# Refining a minibinder against bacterial 3-dehydroquinate dehydratase

The binder covered a surface of bacterial 3-dehydroquinate dehydratase made up of an exposed strand edge, the neighbouring loops and a helix near the end of the chain. It was a 63-residue miniprotein that laid its own helix and small sheet against this patch. All structures and outcomes described here came from computational prediction, and none was measured.

Target sequence: MGKILLINGANLNRIGKRDPSLYGGKGLDYIVEKVKEYAAGYGIEVDAFQSNHEGEIVDKIQEAEDVYDGIIINPGPFTQYSHAIRVTLGTAGIPTVEVHLVNILKTGEPTVPGKSCTGVVCGFGVNCYLLGVDAIRHEMNQ

Starting binder: MRRLSPFVRRALRLAREALDDGDEIRIRVEDGVLYIERYPPDGDEPLNAVVVFPFNEDELLVE

Predicted complex (target, then binder):
């Protein structure tokens, strides 16, 4: 029985509200529901956490080390600059996978937190999160 | 006869489900890293990434 922490960073609580035509107006709750449903098929429990505050995300990652078997994180705008999250992910002691709904590689922008993650998944929409579950599952069986 | 591992097959299915139109998915293991990349029709360069994480090449195929 495994347990995953799903973290969504700044402004991700507004998914679907800024452009209602995307995902049929569905937001973060839809994504969280899909991740939980997918993981439950493998007997994996998922807890979701969203924050607009870099420090809260850092604290949550630190707390996760003793509670969870892996972290899936979409850092949102923190992708561009957060070395605090990067360093903290690097010390997490459990597998971490960074995910993005869109293809961040098209812009050529580096991911700062992703440099400390076990892996990065982008460009496959909501399924990036599901692939994140698969990646954590793979690492758990190592 | 060897075939793709169950893990890789599931990852490919999820990646393909997210595609629009005629884009292709290509898989490779290079220097201990698994790549699952999206390519445009008739393109030689990937459009976007990609599942990328440490992966033992011996895990790509199973009996």
């Amino acid at each position: 029985m495994g347990k995953i922490l799903l973290i969504n960073g700044a402004n991700l609580n507004r998914i679907g509200k800024r452009d209602p035509s995307l995902y049929g107006g569905k937001g973060l709750d839809y994504i969280v529901e899909k991740v939980k449903e997918y993981a439950a098929g493998y007997g994996i429990e998922v807890d979701a956490f969203q924050s607009n505050h870099e420090g809260e995300i850092v604290d949550k990652i630190q707390e996760a080390e003793d509670v969870y078997d892996g972290i899936i994180i979409n850092p949102g705008p923190f992708t561009q600059y957060s070395h605090a999250i990067r360093v903290t992910l690097g010390t997490a002691g459990i597998p971490t996978v960074e995910v993005h709904l869109v293809n961040i590689l098209k812009t050529g922008e580096p991911t700062v937190p992703g440099k400390s993650c076990t892996g990065v998944v982008c460009g496959f929409g909501v399924n990036c999160y599901l692939l994140g579950v698969d990646a954590i599952r793979h690492e758990m069986n190592q | 006869m060897r075939r793709l591992s169950p893990f890789v097959r599931r990852a490919l299915r999820l990646a393909r489900e997210a595609l629009d139109d005629g884009d292709e998915i290509r898989i490779r293991v290079e220097d201990g890293v698994l790549y699952i990349e999206r390519y445009p029709p008739d393109g030689d360069e990937p459009l976007n990434a990609v599942v990328v994480f440490p992966f033992n090449e011996d895990e790509l195929l199973v009996e």

Each trial changed the incumbent, the best design up to that point. Changes always refer to the binder, while residues numbered above 100 always belong to the target.

## The strand pairing and the helix beside it

The first trial made V50E in the binder's third strand, where Val50 formed a backbone hydrogen bond with Cys122. Predicted binding was reduced, and the variant could not be placed on the target with confidence. Glutamate has the same backbone groups as valine, so the likely trouble was a charged side chain in nonpolar surroundings.

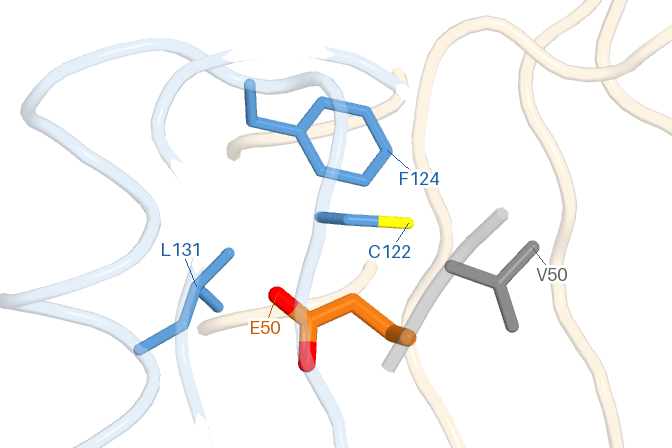
V50E laid onto the earlier pose near Cys122, Phe124 and Leu131, with the old side chain gray, the new one orange and target residues blue. Only one of the repeated predictions is pictured each time, with dashes for its possible hydrogen bonds; the description keeps to bonds found in a majority of the models.

L14W changed a helix residue that rested against Leu130 and Leu131 and made a backbone hydrogen bond to Asn127. The modelled interface deteriorated, leaving no reliable pose. Tryptophan is also hydrophobic, but its rigid double ring was probably too large for the space leucine filled.

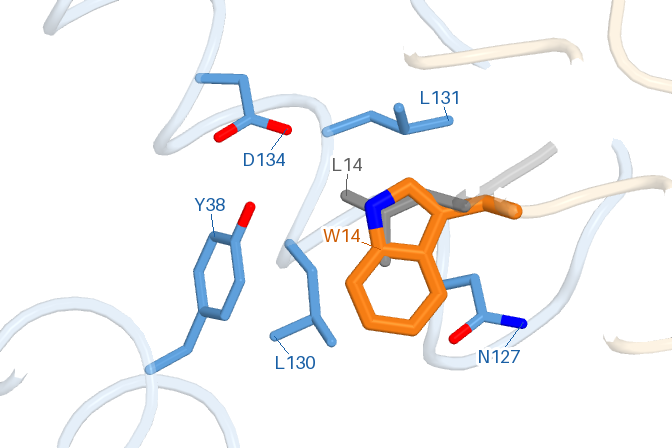
L14W with the target's Tyr38, Asn127, Leu130, Leu131 and Asp134.

Next came I36V, V52P and F55L together. Ile36, in the second strand, grazed Phe124; Val52, in the third, grazed Val120; and Phe55, in a loop, lay against His138. Predicted binding was reduced and the placement became uncertain. Proline lacks the backbone NH used in strand pairing, making it a plausible suspect, though no single change could be blamed.

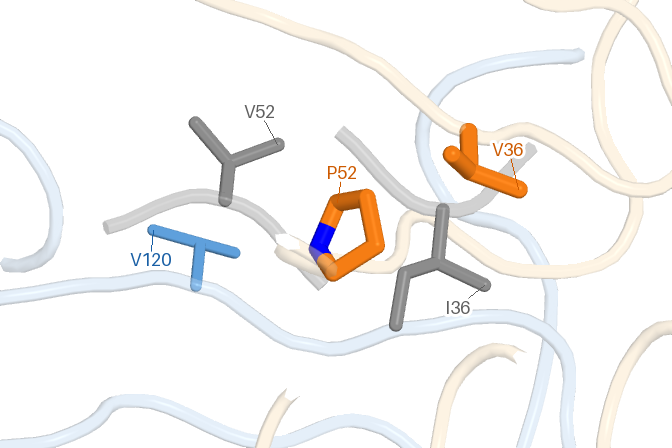
V52P and I36V laid onto the earlier pose, with the target's Val120.

P54V replaced the proline at the end of the third strand, which lightly touched Thr118, His138 and Glu139. The modelled interface deteriorated, and no convincing arrangement emerged. Such faint contacts explained little; the proline's ring may have mattered for holding the backbone in shape.

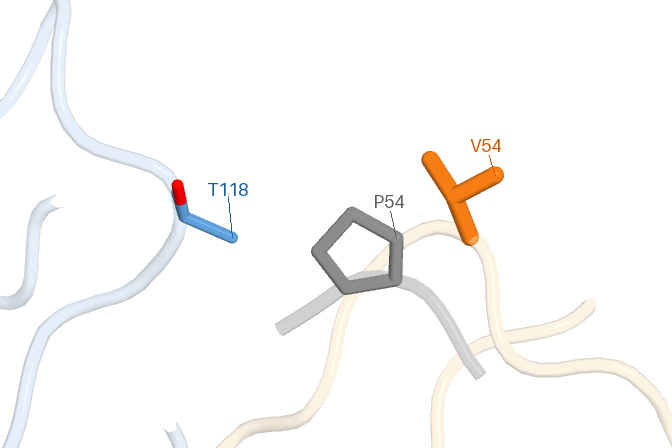
P54V laid onto the earlier pose beside the target's Thr118.

## The helix face and the rim of the sheet

In the binder's helix, Arg10 sat close to the similarly charged Arg137, and the next trial changed it with R10Q. Predicted binding was greatly improved. Gln10 formed a hydrogen bond to the target's Tyr38, so a neutral amide had apparently relieved a repulsion while supplying a polar contact. This design became the incumbent.

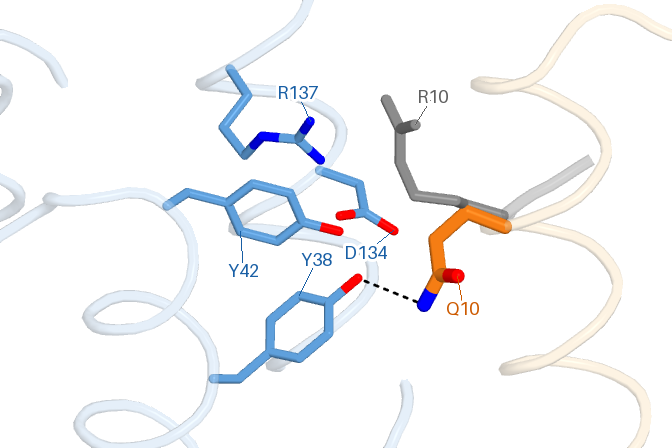
R10Q with the target's Tyr38, Tyr42, Asp134 and Arg137.

With Gln10 in place, P54K revisited the proline that brushed Thr118, His138 and Glu139. The modelled interface deteriorated sharply, with no dependable pose. Lysine and valine have very different side chains, which suggested that giving up proline was the common problem.

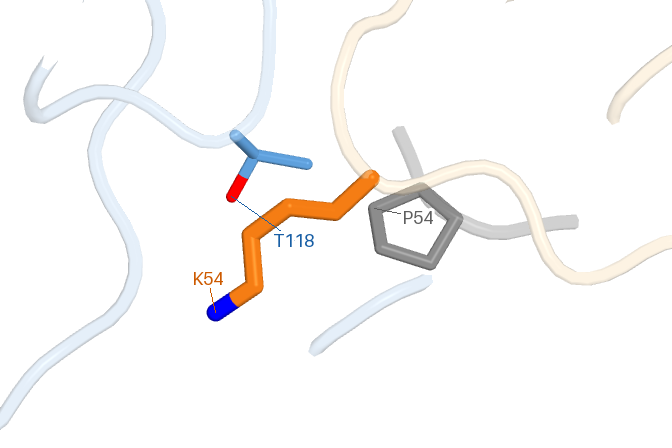
P54K beside the target's Thr118.

R38H changed the binder's Arg38, a second-strand residue that leaned on Phe124 and hydrogen-bonded to the backbone of Gly123. Predicted binding was much reduced, and the complex could no longer be modelled confidently. Arginine offers a long packing surface with hydrogen-bond donors at its tip, and the shorter histidine probably could not do both jobs.

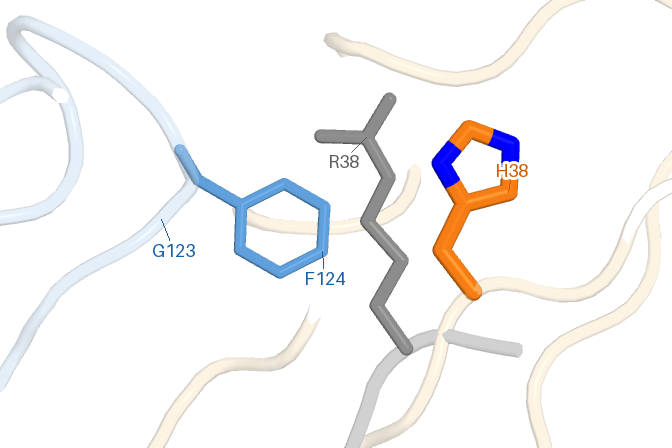
R38H with the target's Gly123 and Phe124.

F7Y, V52R and P54K were then combined. Phe7, in the helix, lay against Asp134 and His138, Val52 now rested on Ala135, and Pro54 kept its light contacts. A large deterioration of the modelled interface followed, without a trustworthy pose. P54K alone had done similar damage, so the trial said little about the other two changes.

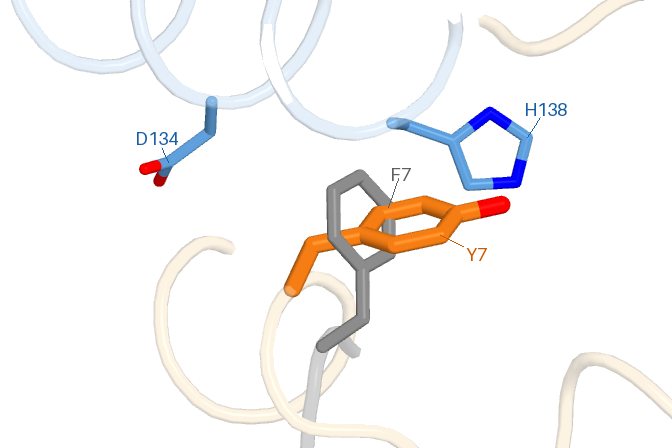
F7Y laid onto the earlier pose, with the target's Asp134 and His138.

Another trial joined R38N, V50K and E59D. The binder's Arg38 engaged Gly123 and Phe124, Val50 packed against Val121 and Phe124, and Glu59, in a loop, hydrogen-bonded to His138 and Gln142. Predicted binding was greatly reduced, and the binder found no settled position. Shortening residue 38 and putting a charge at 50 both echoed earlier losses, but their effects could not be separated.

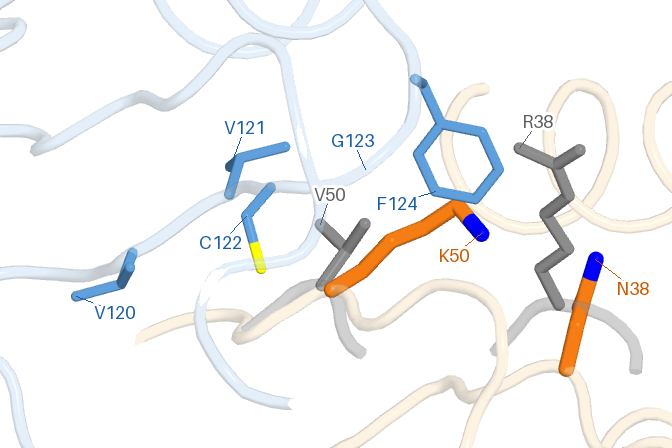
V50K and R38N beside the target segment from Val120 to Phe124.

Q10R, A11L and G43I came next. Gln10 bonded to the target's Tyr38, its helix neighbour Ala11 just reached Leu131 and Asp134, and Gly43, in a loop, had no consistent target contact. The modelled interface deteriorated markedly and its geometry became uncertain. Restoring arginine presumably revived the repulsion with Arg137, and the two bulkier residues may have added to the cost.

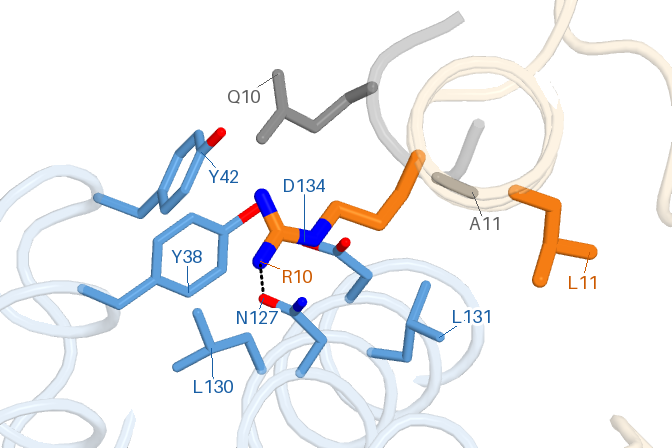
Q10R and A11L with the target's Tyr38, Tyr42, Asn127, Leu130, Leu131 and Asp134.

## The third strand and the length of the helix

V51A trimmed a third-strand residue whose backbone paired with Val120. Predicted binding was strongly reduced, and no pose could be trusted. Alanine can make the same backbone bond, but it favors strands less than valine and offers less nonpolar surface, either of which might have loosened the pairing.

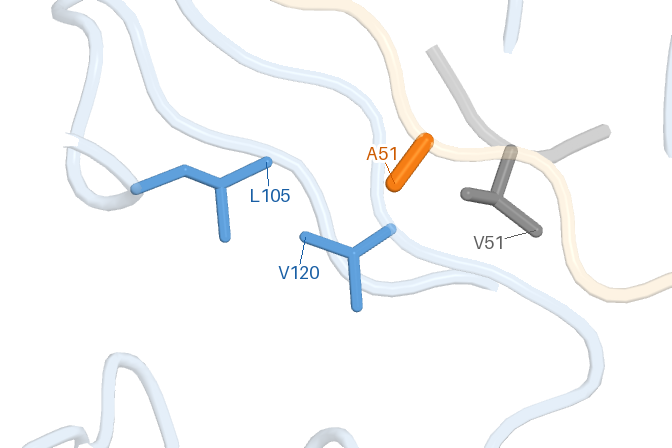
V51A with the target's Leu105 and Val120.

Near the end of the binder's helix, A18K replaced a small side chain that sat against Phe124. The modelled interface deteriorated. Lys18 made no lasting target contact and the binder shifted, losing contacts from Phe7 to His138, Ile25 to Phe124 and Leu47 to Asn103. It gained others with Ala135, Leu131 and Leu105, but these did not compensate. A long, charged side chain seemed ill suited to the close fit against the aromatic ring.

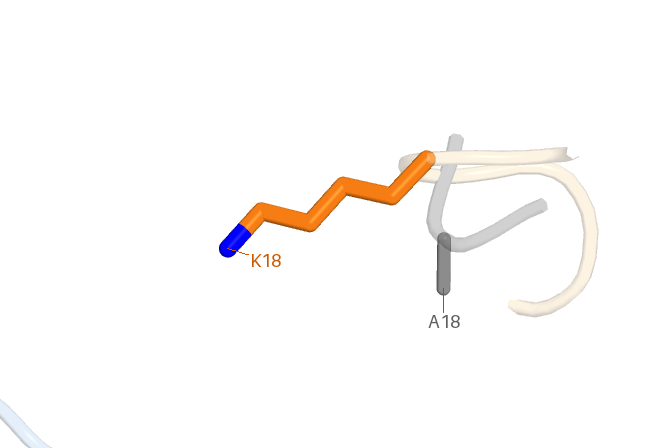
A18K, with the old binder laid onto the new pose and no target residue near enough to be drawn.

P54R again replaced the proline lying lightly against Thr118, His138 and Glu139. Predicted binding was reduced. The binder moved, with Arg54 skimming Lys115, Ser116 and Cys117. Its Leu14 left the target's Tyr38, Asn127 and Leu130 for Phe124, while Phe7 picked up Leu131 and Ala135. This too fitted the idea that proline helped set the binder's position.

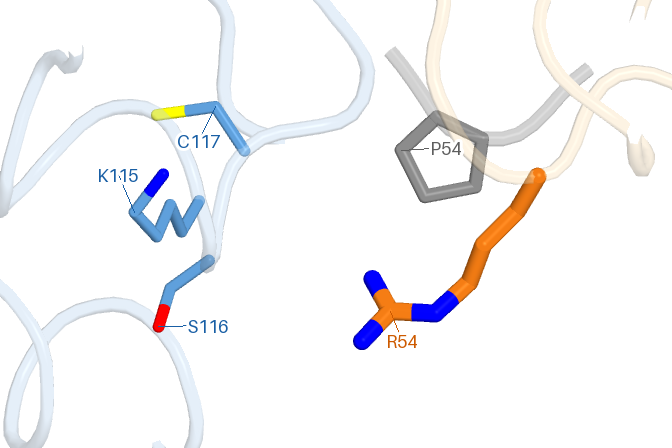
P54R near the target's Lys115, Ser116 and Cys117, with the old binder laid onto the new pose.

Q10H put a ring in place of the glutamine that hydrogen-bonded to the target's Tyr38. The modelled interface deteriorated substantially. Yet His10 kept the hydrogen bond and also packed against the tyrosine, so the contacts did not explain the loss. Glutamine's flexibility may simply have suited the site better.

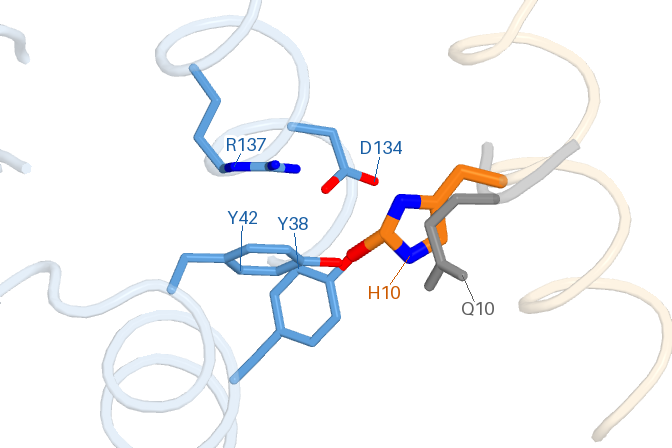
Q10H with the target's Tyr38, Tyr42, Asp134 and Arg137.

## Along the target's strand edge

A49G, V52R and E59D were tried together. In the third strand, Ala49 grazed Leu105 and Cys122 and Val52 rested on Ala135, while Glu59 bonded to His138 and Gln142. Predicted binding was greatly improved, and all three changes passed into the new incumbent.

Gly49 lightly touched a wider patch, adding Asn103, Gly123 and Phe124. Arg52 paired its backbone with Val120, and Asp59 kept only the bond to His138. Elsewhere, Phe7 gained Arg137 and Pro46 gained Lys106. Removing a methyl group may have let the strand settle differently, but no change could take sole credit. V52R and E59D had each appeared in a losing combination, a reminder that a group's outcome need not describe its members.

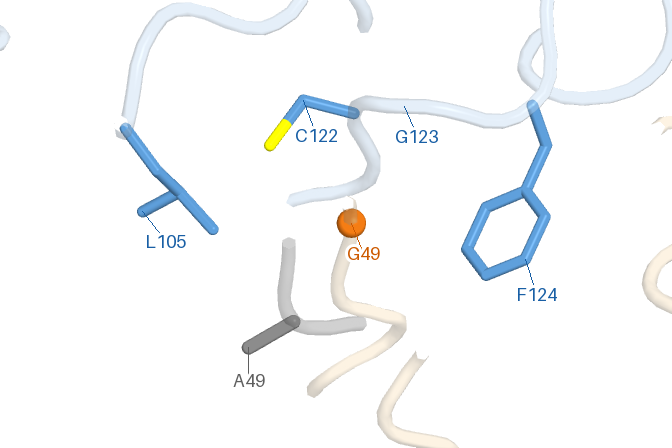
A49G with the target's Leu105, Cys122, Gly123 and Phe124.

R52K kept the positive charge on the residue now paired with Val120. The modelled interface deteriorated sharply. The backbone bond survived, but the binder's helix traded contacts: Phe7 left Arg137 for Leu131 and Ala135, and both Gln10 and Leu14 lost the target's Tyr38, with Gln10 meeting Asp134 instead. Charge alone was apparently insufficient in this design, although the local contacts did not reveal why.

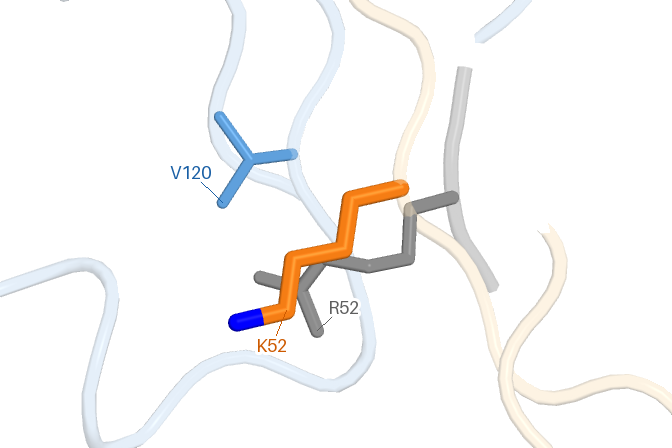
R52K beside the target's Val120.

V50E was tried on this incumbent too, where Val50 packed against Leu105 and paired with Cys122. Predicted binding was greatly reduced, with no credible placement. The same change had now lost in two backgrounds, supporting the inference that this site disfavored a buried charge.

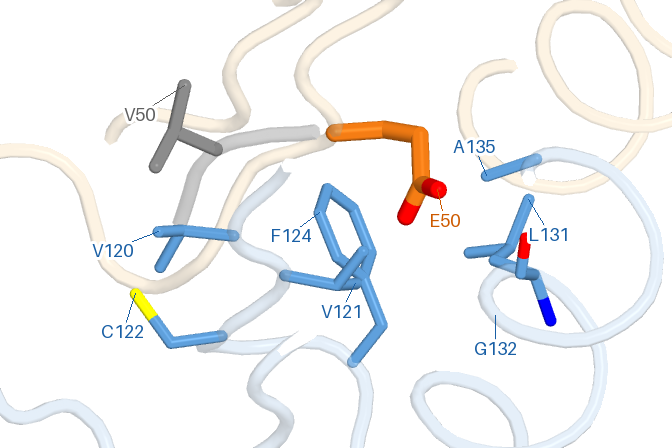
V50E laid onto the earlier pose among the target's Val120, Val121, Cys122, Phe124, Leu131 and Ala135.

L47Q changed a loop residue just before the third strand, whose backbone hydrogen-bonded to Asn103. The result was a large deterioration of the modelled interface. Gln47 retained that bond, but Pro46 lost Lys106 and Phe7 lost Arg137. Leucine may have steadied the loop, though the contacts only partly accounted for the drop.

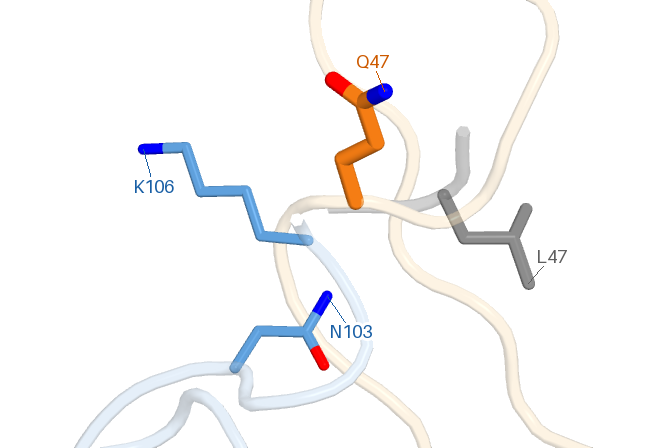
L47Q near the target's Asn103 and Lys106, with the old binder laid onto the new pose.

## What this target wants from a binder

The best design carried R10Q, A49G, V52R and E59D. Its interface was modelled with confidence, and predicted binding was greatly improved over the start.

Final binder: MRRLSPFVRQALRLAREALDDGDEIRIRVEDGVLYIERYPPDGDEPLNGVVRFPFNEDDLLVE

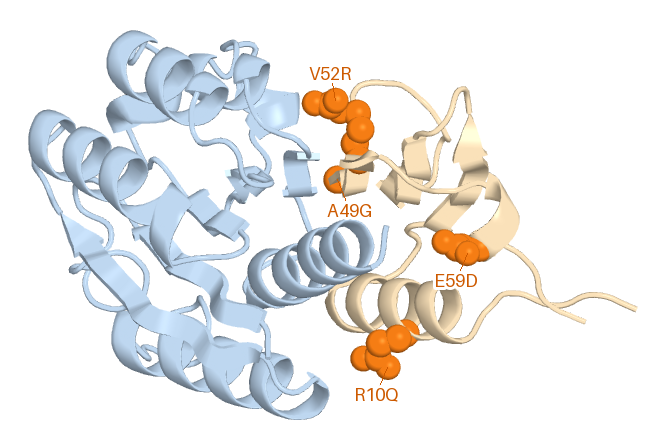
The final complex, with the target pale blue, the binder pale orange and side chains that differ from the start as orange spheres.

The predictions favored a binder strand paired with the target's edge, through the backbones of Val50 and Arg52 to Cys122 and Val120. Valine suited positions 50 and 51, the latter packing against Val121, Phe124 and Leu131. Leu47 and Pro54 were preferred at either end. Gly49, Arg52 and Asp59 were favored as a set, and lysine could not stand in for the arginine.

The target's Phe124 gathered the binder's Ala15, Ala18, Ile25 and Arg38, with the models preferring a small residue at 18 and arginine's reach at 38. Along the binder's helix, they favored medium-sized Leu14 against Leu130 and Leu131, and neutral, flexible Gln10 bonded to the target's Tyr38. The aromatic Phe7, Phe53 and Phe55 covered His138, although none was changed alone.

The predictions argued against charge at binder positions 18 and 50, arginine or histidine at 10, tryptophan at 14, shorter side chains at 38 and 51, glutamine at 47 and replacing Pro54, even where the original residue appeared to touch very little.